Side-chain swaps in a nanobody against a QdtA cupin domain protein

The surface this nanobody covers centres on a loop where a proline sits among polar, charged and aliphatic side chains. Beside it lie a tryptophan on a neighbouring strand and the chain's C-terminal valine. This patch belongs to the target, a sugar 3,4-ketoisomerase QdtA cupin domain-containing protein from Bacteroidota.

Target sequence: MNTMVRITPLDPVGNDERGYTCEYFHERMGRHLVIFRKAGTISGNHYHKGLSLTKSPEILILLSGQATLRYGNIQEPKIASIDIIVPSKIEIDAYVWHEIVTITDCTFIELGSLSEHAADTFRV

Starting nanobody: QVQLQESGGGLVQPGGSLRLSCAASGSISGLNIMGWYRQAPGKQRELVAAITSGGITNYADSVKGRFTISRDNAKNTVYLQMNSLKPEDTAVYYCTAVNFRRAAEYWGQGTQVTVSS

Predicted starting complex, target first:
Amino acid sequence: MNTMVRITPLDPVGNDERGYTCEYFHERMGRHLVIFRKAGTISGNHYHKGLSLTKSPEILILLSGQATLRYGNIQEPKIASIDIIVPSKIEIDAYVWHEIVTITDCTFIELGSLSEHAADTFRV
Amino acid sequence: QVQLQESGGGLVQPGGSLRLSCAASGSISGLNIMGWYRQAPGKQRELVAAITSGGITNYADSVKGRFTISRDNAKNTVYLQMNSLKPEDTAVYYCTAVNFRRAAEYWGQGTQVTVSS
Repeated sequence: MNTMVRITPLDPVGNDERGYTCEYFHERMGRHLVIFRKAGTISGNHYHKGLSLTKSPEILILLSGQATLRYGNIQEPKIASIDIIVPSKIEIDAYVWHEIVTITDCTFIELGSLSEHAADTFRV
Repeated sequence: QVQLQESGGGLVQPGGSLRLSCAASGSISGLNIMGWYRQAPGKQRELVAAITSGGITNYADSVKGRFTISRDNAKNTVYLQMNSLKPEDTAVYYCTAVNFRRAAEYWGQGTQVTVSS
């Protein structure tokens, strides 16, 4: 099924009283972002046109915390919301408006650079 | 707060036409996109047509060539001209609108369209 976003939980490959270990796969090379966001903040309120390869789709990994993804195709009059299970890979297609609302402090990795993000970020 | 008021629904014979209207009122600045969803009994709600403030349209395949969406930005009103109506078009039609800056989605109460002999 083609959706605007895809949330893929990272199942543990190891889990004990100390915590868990998960894996994710990616082929994106170069600079990536490590992102911290305080609880109760909103990030995004934008979309990407896929001008950068790292925005077709945008890929984030939620490493810790609790967050909600709100999203909608900029040509459809509907906004959807999904709570993100941690840890998860988050894929967001081009031309999908989105924002992330943190419930707790959160840490993400974005598989792309700040310059690629800046060159391909638009408000509706 | 935004209110969406639909009008123009009703009973029509197959092959007939109806024109739906939806007027937005209240805090109406920044409605980036307006449109119509429909839901027939026992079916999932589906997008029918949408139009951006810049006039870009999007139609479900099942209505292309028969339905036309248009928008009067000055009145914040969206219209759906429905021609060549078929029994499978029978549904409740909901007006919707989105203001992306406010991350807000608005829905009307729905208007019944029935296509029957």

Every structure here is computed, and every effect comes from comparing predicted interfaces rather than from measurement. Residues are numbered sequentially along each chain, without an antibody numbering scheme.

1. According to the prediction, the V98→M variant binds the target far worse than the starting design. In the binder's CDR3, valine rests against target P77, K78 and I79, whereas with methionine the nanobody cannot be placed reliably. Both side chains are hydrophobic, so the extra length is the likelier problem.

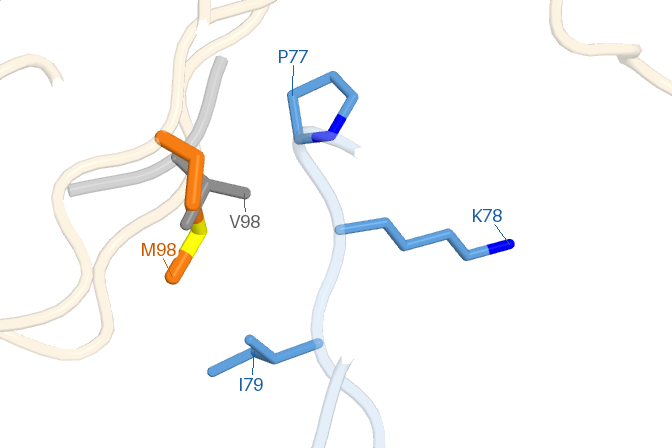
V98→M beside target P77, K78 and I79, with the old side chain gray, the new one orange and target residues blue. Each close-up shows one of several predicted models, with close polar atoms joined by dashes; only those that persist from model to model count as bonds in the text.

2. Versus the starting design, T96→W is predicted to bind far worse. This CDR3 threonine lies against target P77, and the variant has no dependable binding position. A bulky indole probably takes up room that the proline needs.

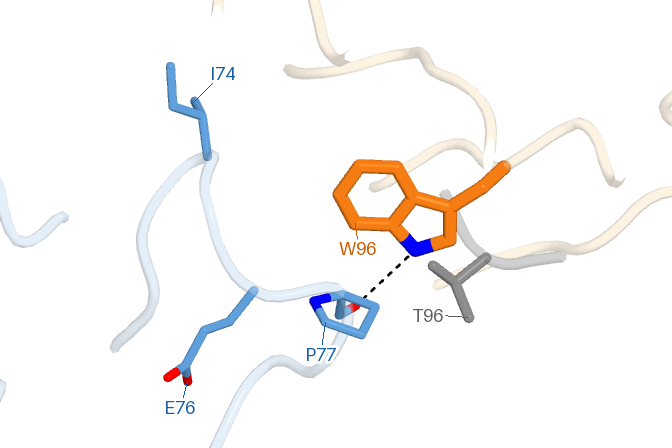
T96→W with target I74, E76 and P77.

3. Our model estimates that G35→I, in CDR1, greatly diminishes binding. The glycine only grazes target P77, and isoleucine yields no convincing complex. Any gap above the glycine seems too small for a branched side chain.

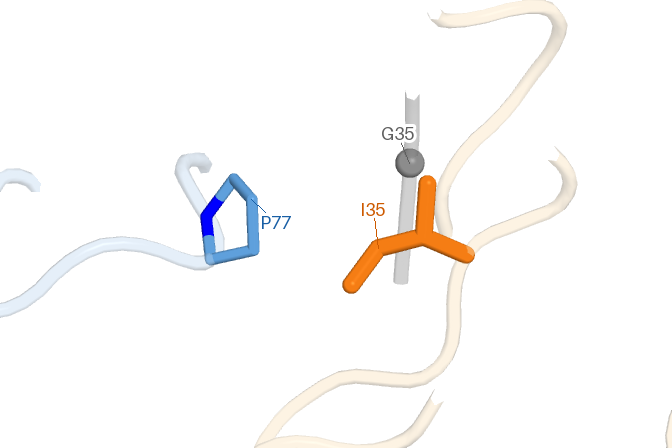
G35→I next to target P77.

4. Computed scoring places N32→S, in CDR1, above the starting design. Asparagine leans on target V124, which the shorter serine hardly reaches. Elsewhere, binder N58 gains a hydrogen bond to the backbone of target Q75, and binder R101 meets target R123. The smaller residue may let the nanobody settle more favourably. This swap is carried forward.

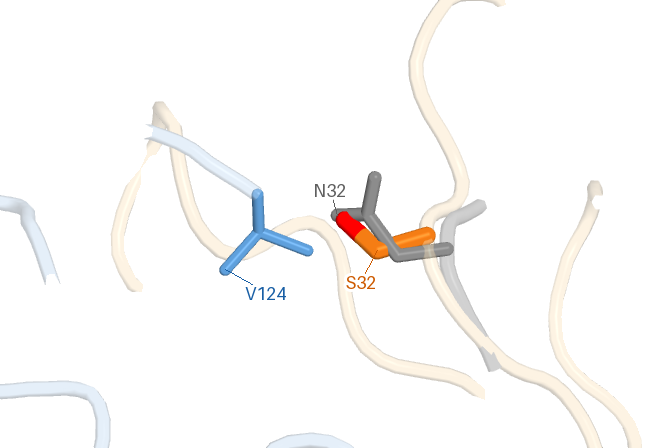
N32→S next to target V124.

5. From what the model says, N58→L likely weakens binding relative to the best design so far. This CDR2 asparagine hydrogen bonds to the backbone of target Q75, while leucine lies against target E76 instead. A hydrocarbon side chain cannot make that bond and is probably a poor neighbour for glutamate, so N58 stays.

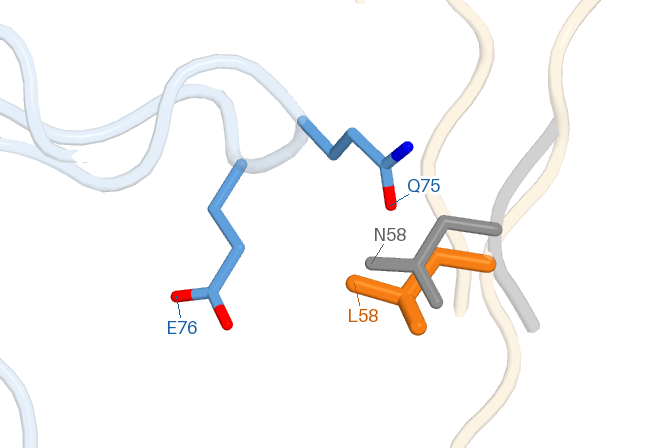
N58→L with target Q75 and E76.

6. The prediction has V98→Q binding far worse than the best design so far. Valine's CDR3 contacts with target P77, K78 and I79 give way to an uncertain placement. Glutamine is polar and methionine is not, so their shared length is the simplest explanation.

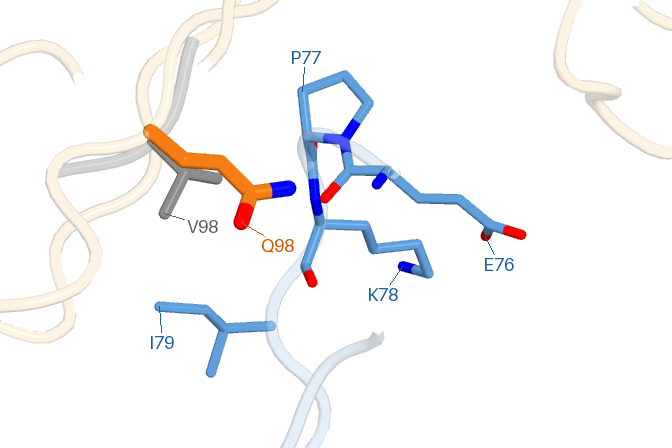
V98→Q laid onto the earlier design's pose, with target E76, P77, K78 and I79.

7. Versus the best design so far, I33→V is expected to bind better. Both CDR1 side chains touch target Q75, E76 and P77, but other contacts change. Binder T52 now meets target Q75, binder E105 forms a salt bridge with target K78, and binder N58 moves its hydrogen bond from the target's Q75 backbone to E76. Trimming one carbon may let the target loop seat more closely. V33 is kept alongside S32.

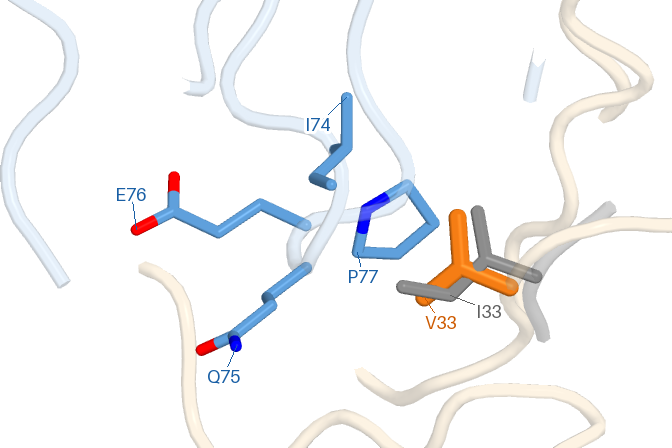
I33→V with target I74, Q75, E76 and P77.

8. The model estimates that A50→M sharply reduces binding. In CDR2, alanine's methyl group touches target P77, and with methionine no trustworthy arrangement emerges. The proline appears to sit too close to admit a long side chain.

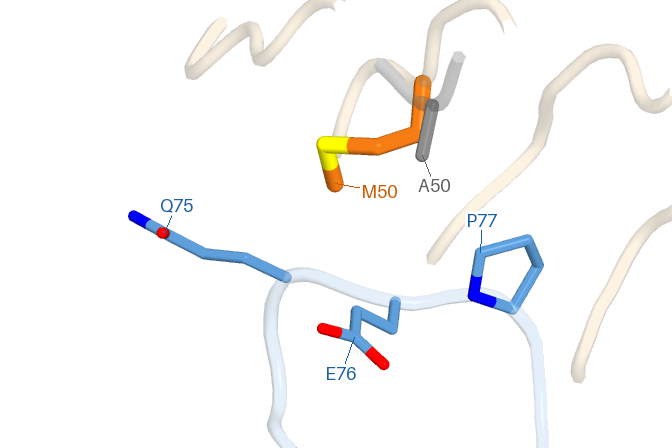
A50→M with target Q75, E76 and P77.

9. Scoring puts R101→Y below the best design so far in predicted binding. This CDR3 residue keeps its backbone hydrogen bond to target N45, but tyrosine loses the contact with target R123. Despite their like charges, arginines can lie against one another, and a rigid ring may be unable to follow the same path.

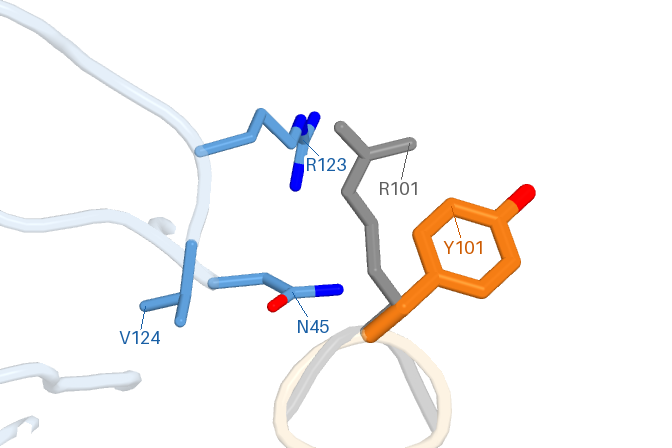
R101→Y with target N45, R123 and V124.

10. Going by the model, F100→E likely weakens binding severely. The CDR3 phenylalanine nestles among target I74, I79, W97 and V124, while the glutamate variant finds no reliable fit. Burying a charge among nonpolar groups means shedding water with little in return, which probably explains the loss.

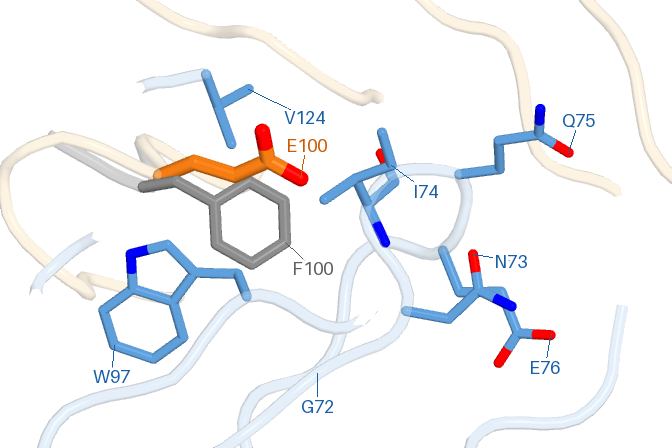
F100→E laid onto the earlier design's pose, with target residues including I74, W97 and V124.

11. According to the prediction, A50→L binds far worse than the best design so far. Alanine's CDR2 contact with target P77 is replaced by a complex too uncertain to interpret. As with methionine, hydrophobic character does not seem to compensate for bulk.

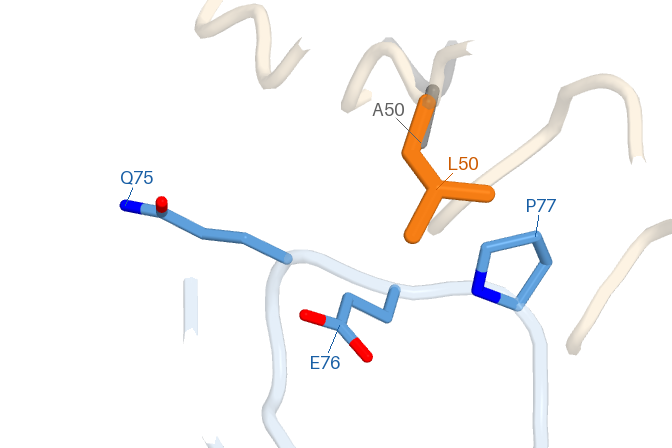
A50→L laid onto the earlier design's pose, with target Q75, E76 and P77.

12. Compared with the best design so far, V98→A is predicted to bind about equally well. Alanine keeps target P77 but gives up K78 and I79. Binder F100 picks up target G72, while binder A50 and E105 lose their packing against target P77 and K78, respectively. This CDR3 position apparently tolerates shrinking, but with no clear gain, V98 stays.

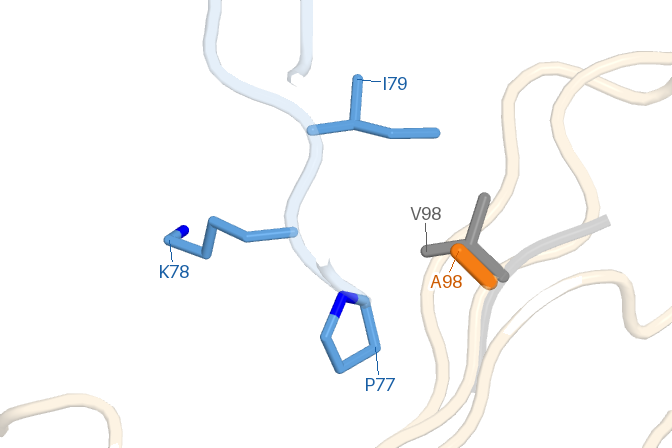
V98→A with target P77, K78 and I79.

13. Our model estimates that A104→G, in CDR3, diminishes binding. Both residues only brush target I79, so the contacts do not explain the result. Glycine's extra backbone freedom may loosen the binder's loop.

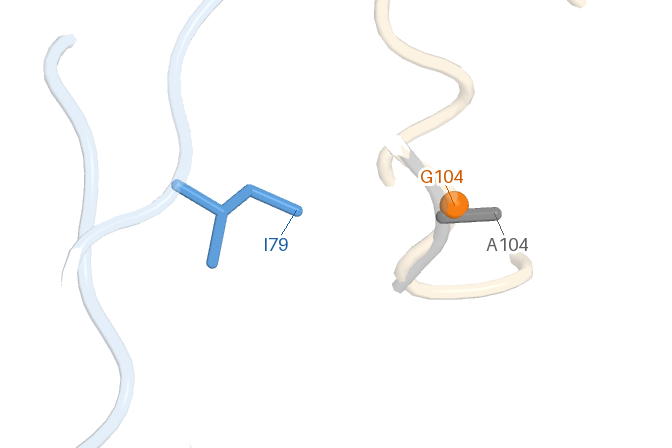
A104→G next to target I79.

14. Computed scoring places T96→Y far below the best design so far. Threonine sits against target P77, whereas tyrosine leaves the nanobody's position unresolved. Together with the tryptophan variant, this suggests there is no room for an aromatic ring at the base of CDR3.

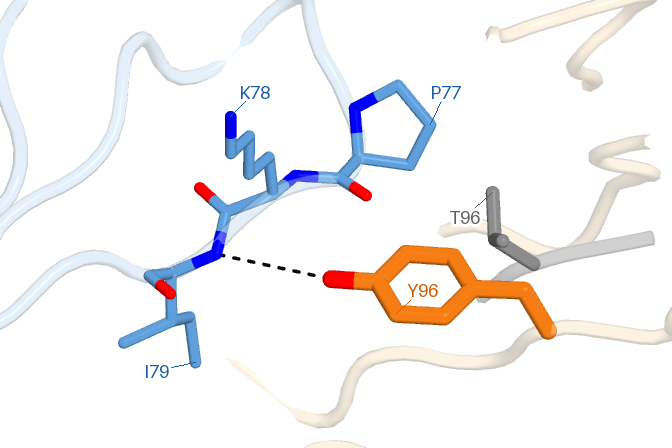
T96→Y with target P77, K78 and I79.

15. From what the model says, V98→F likely diminishes binding greatly. Like valine, phenylalanine touches target P77, K78 and I79, but the nanobody shifts. Binder S32 and T52 now lean on target V124, and binder S53 forms a backbone-to-backbone hydrogen bond with it. Meanwhile, binder V33 loses target Q75, E76 and P77. The ring seems to lever that part of CDR1 off the target loop, at a cost the new contacts do not repay.

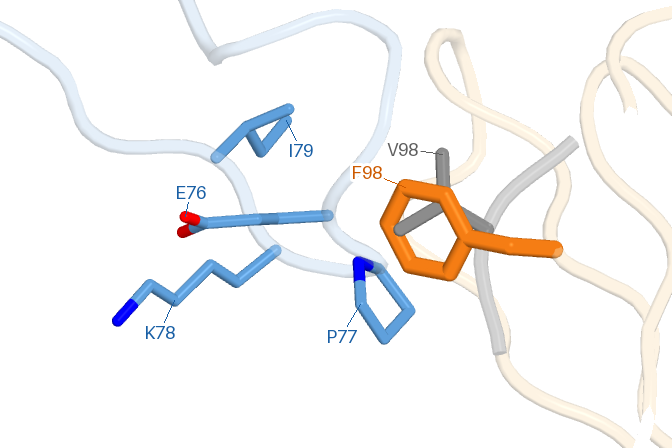
V98→F with target E76, P77, K78 and I79.

16. The prediction has V33→F binding far worse than the best design so far. Valine fits against target Q75, E76 and P77, but phenylalanine gives no credible docking. Since valine also outranks isoleucine, space at this CDR1 position is probably tight.

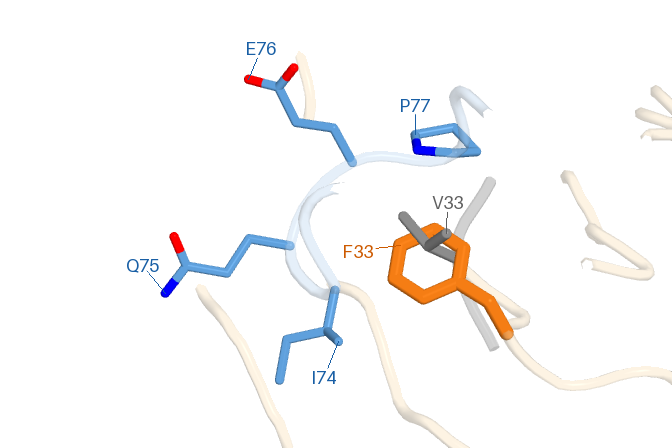
V33→F with target I74, Q75, E76 and P77.

17. Versus the best design so far, T52→V is expected to bind about as well. These similarly shaped CDR2 residues both touch target Q75, so the hydroxyl appears dispensable. Binder T96 gains a hydrogen bond to the backbone of target P77, while binder N58 loses its bond to target E76 and binder E105 its salt bridge with target K78. These changes may roughly cancel, and T52 stays.

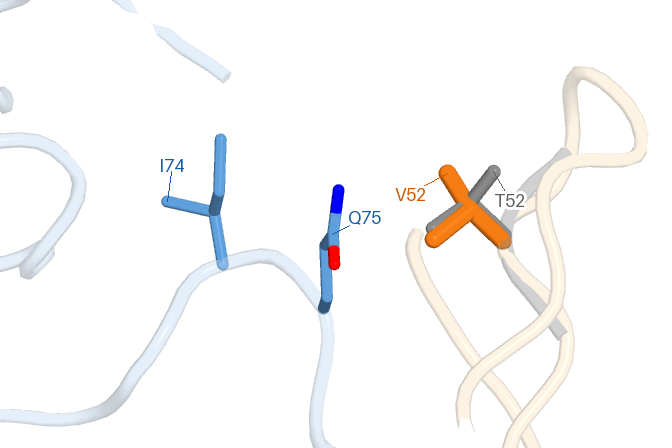
T52→V with target I74 and Q75.

The best design overall carries N32→S and I33→V. It is predicted to bind far better than the start, although confidence in its modelled interface is only moderate.

Final nanobody: QVQLQESGGGLVQPGGSLRLSCAASGSISGLSVMGWYRQAPGKQRELVAAITSGGITNYADSVKGRFTISRDNAKNTVYLQMNSLKPEDTAVYYCTAVNFRRAAEYWGQGTQVTVSS

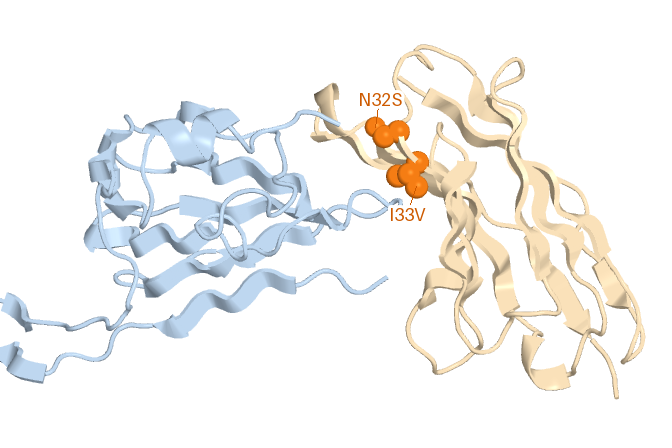
The whole final complex, with the target pale blue, the binder pale orange and the side chains changed by N32→S and I33→V as orange spheres.

The predictions favour a close-fitting cradle around target P77, made of binder V33, Y37, A50, T96 and V98. Apart from the framework tyrosine, its side chains are small: valine at 33, alanine at 50, threonine at 96 and valine or alanine at 98, with glycine nearby at 35. Serine is preferred to asparagine at binder position 32. A large hydrophobic ring suits binder position 100, where it meets target I74, I79, W97 and V124.

Around this core, the favoured design pairs binder N58 with target E76, binder E105 with target K78, and binder R101 with target N45 and R123, though the first two links can lapse in a variant that ranks about the same. The predictions argue against leucine at binder position 58, tyrosine at 101 and glycine at 104. They argue most strongly against a negative charge at 100 and added bulk at 33, 35, 50, 96 or 98.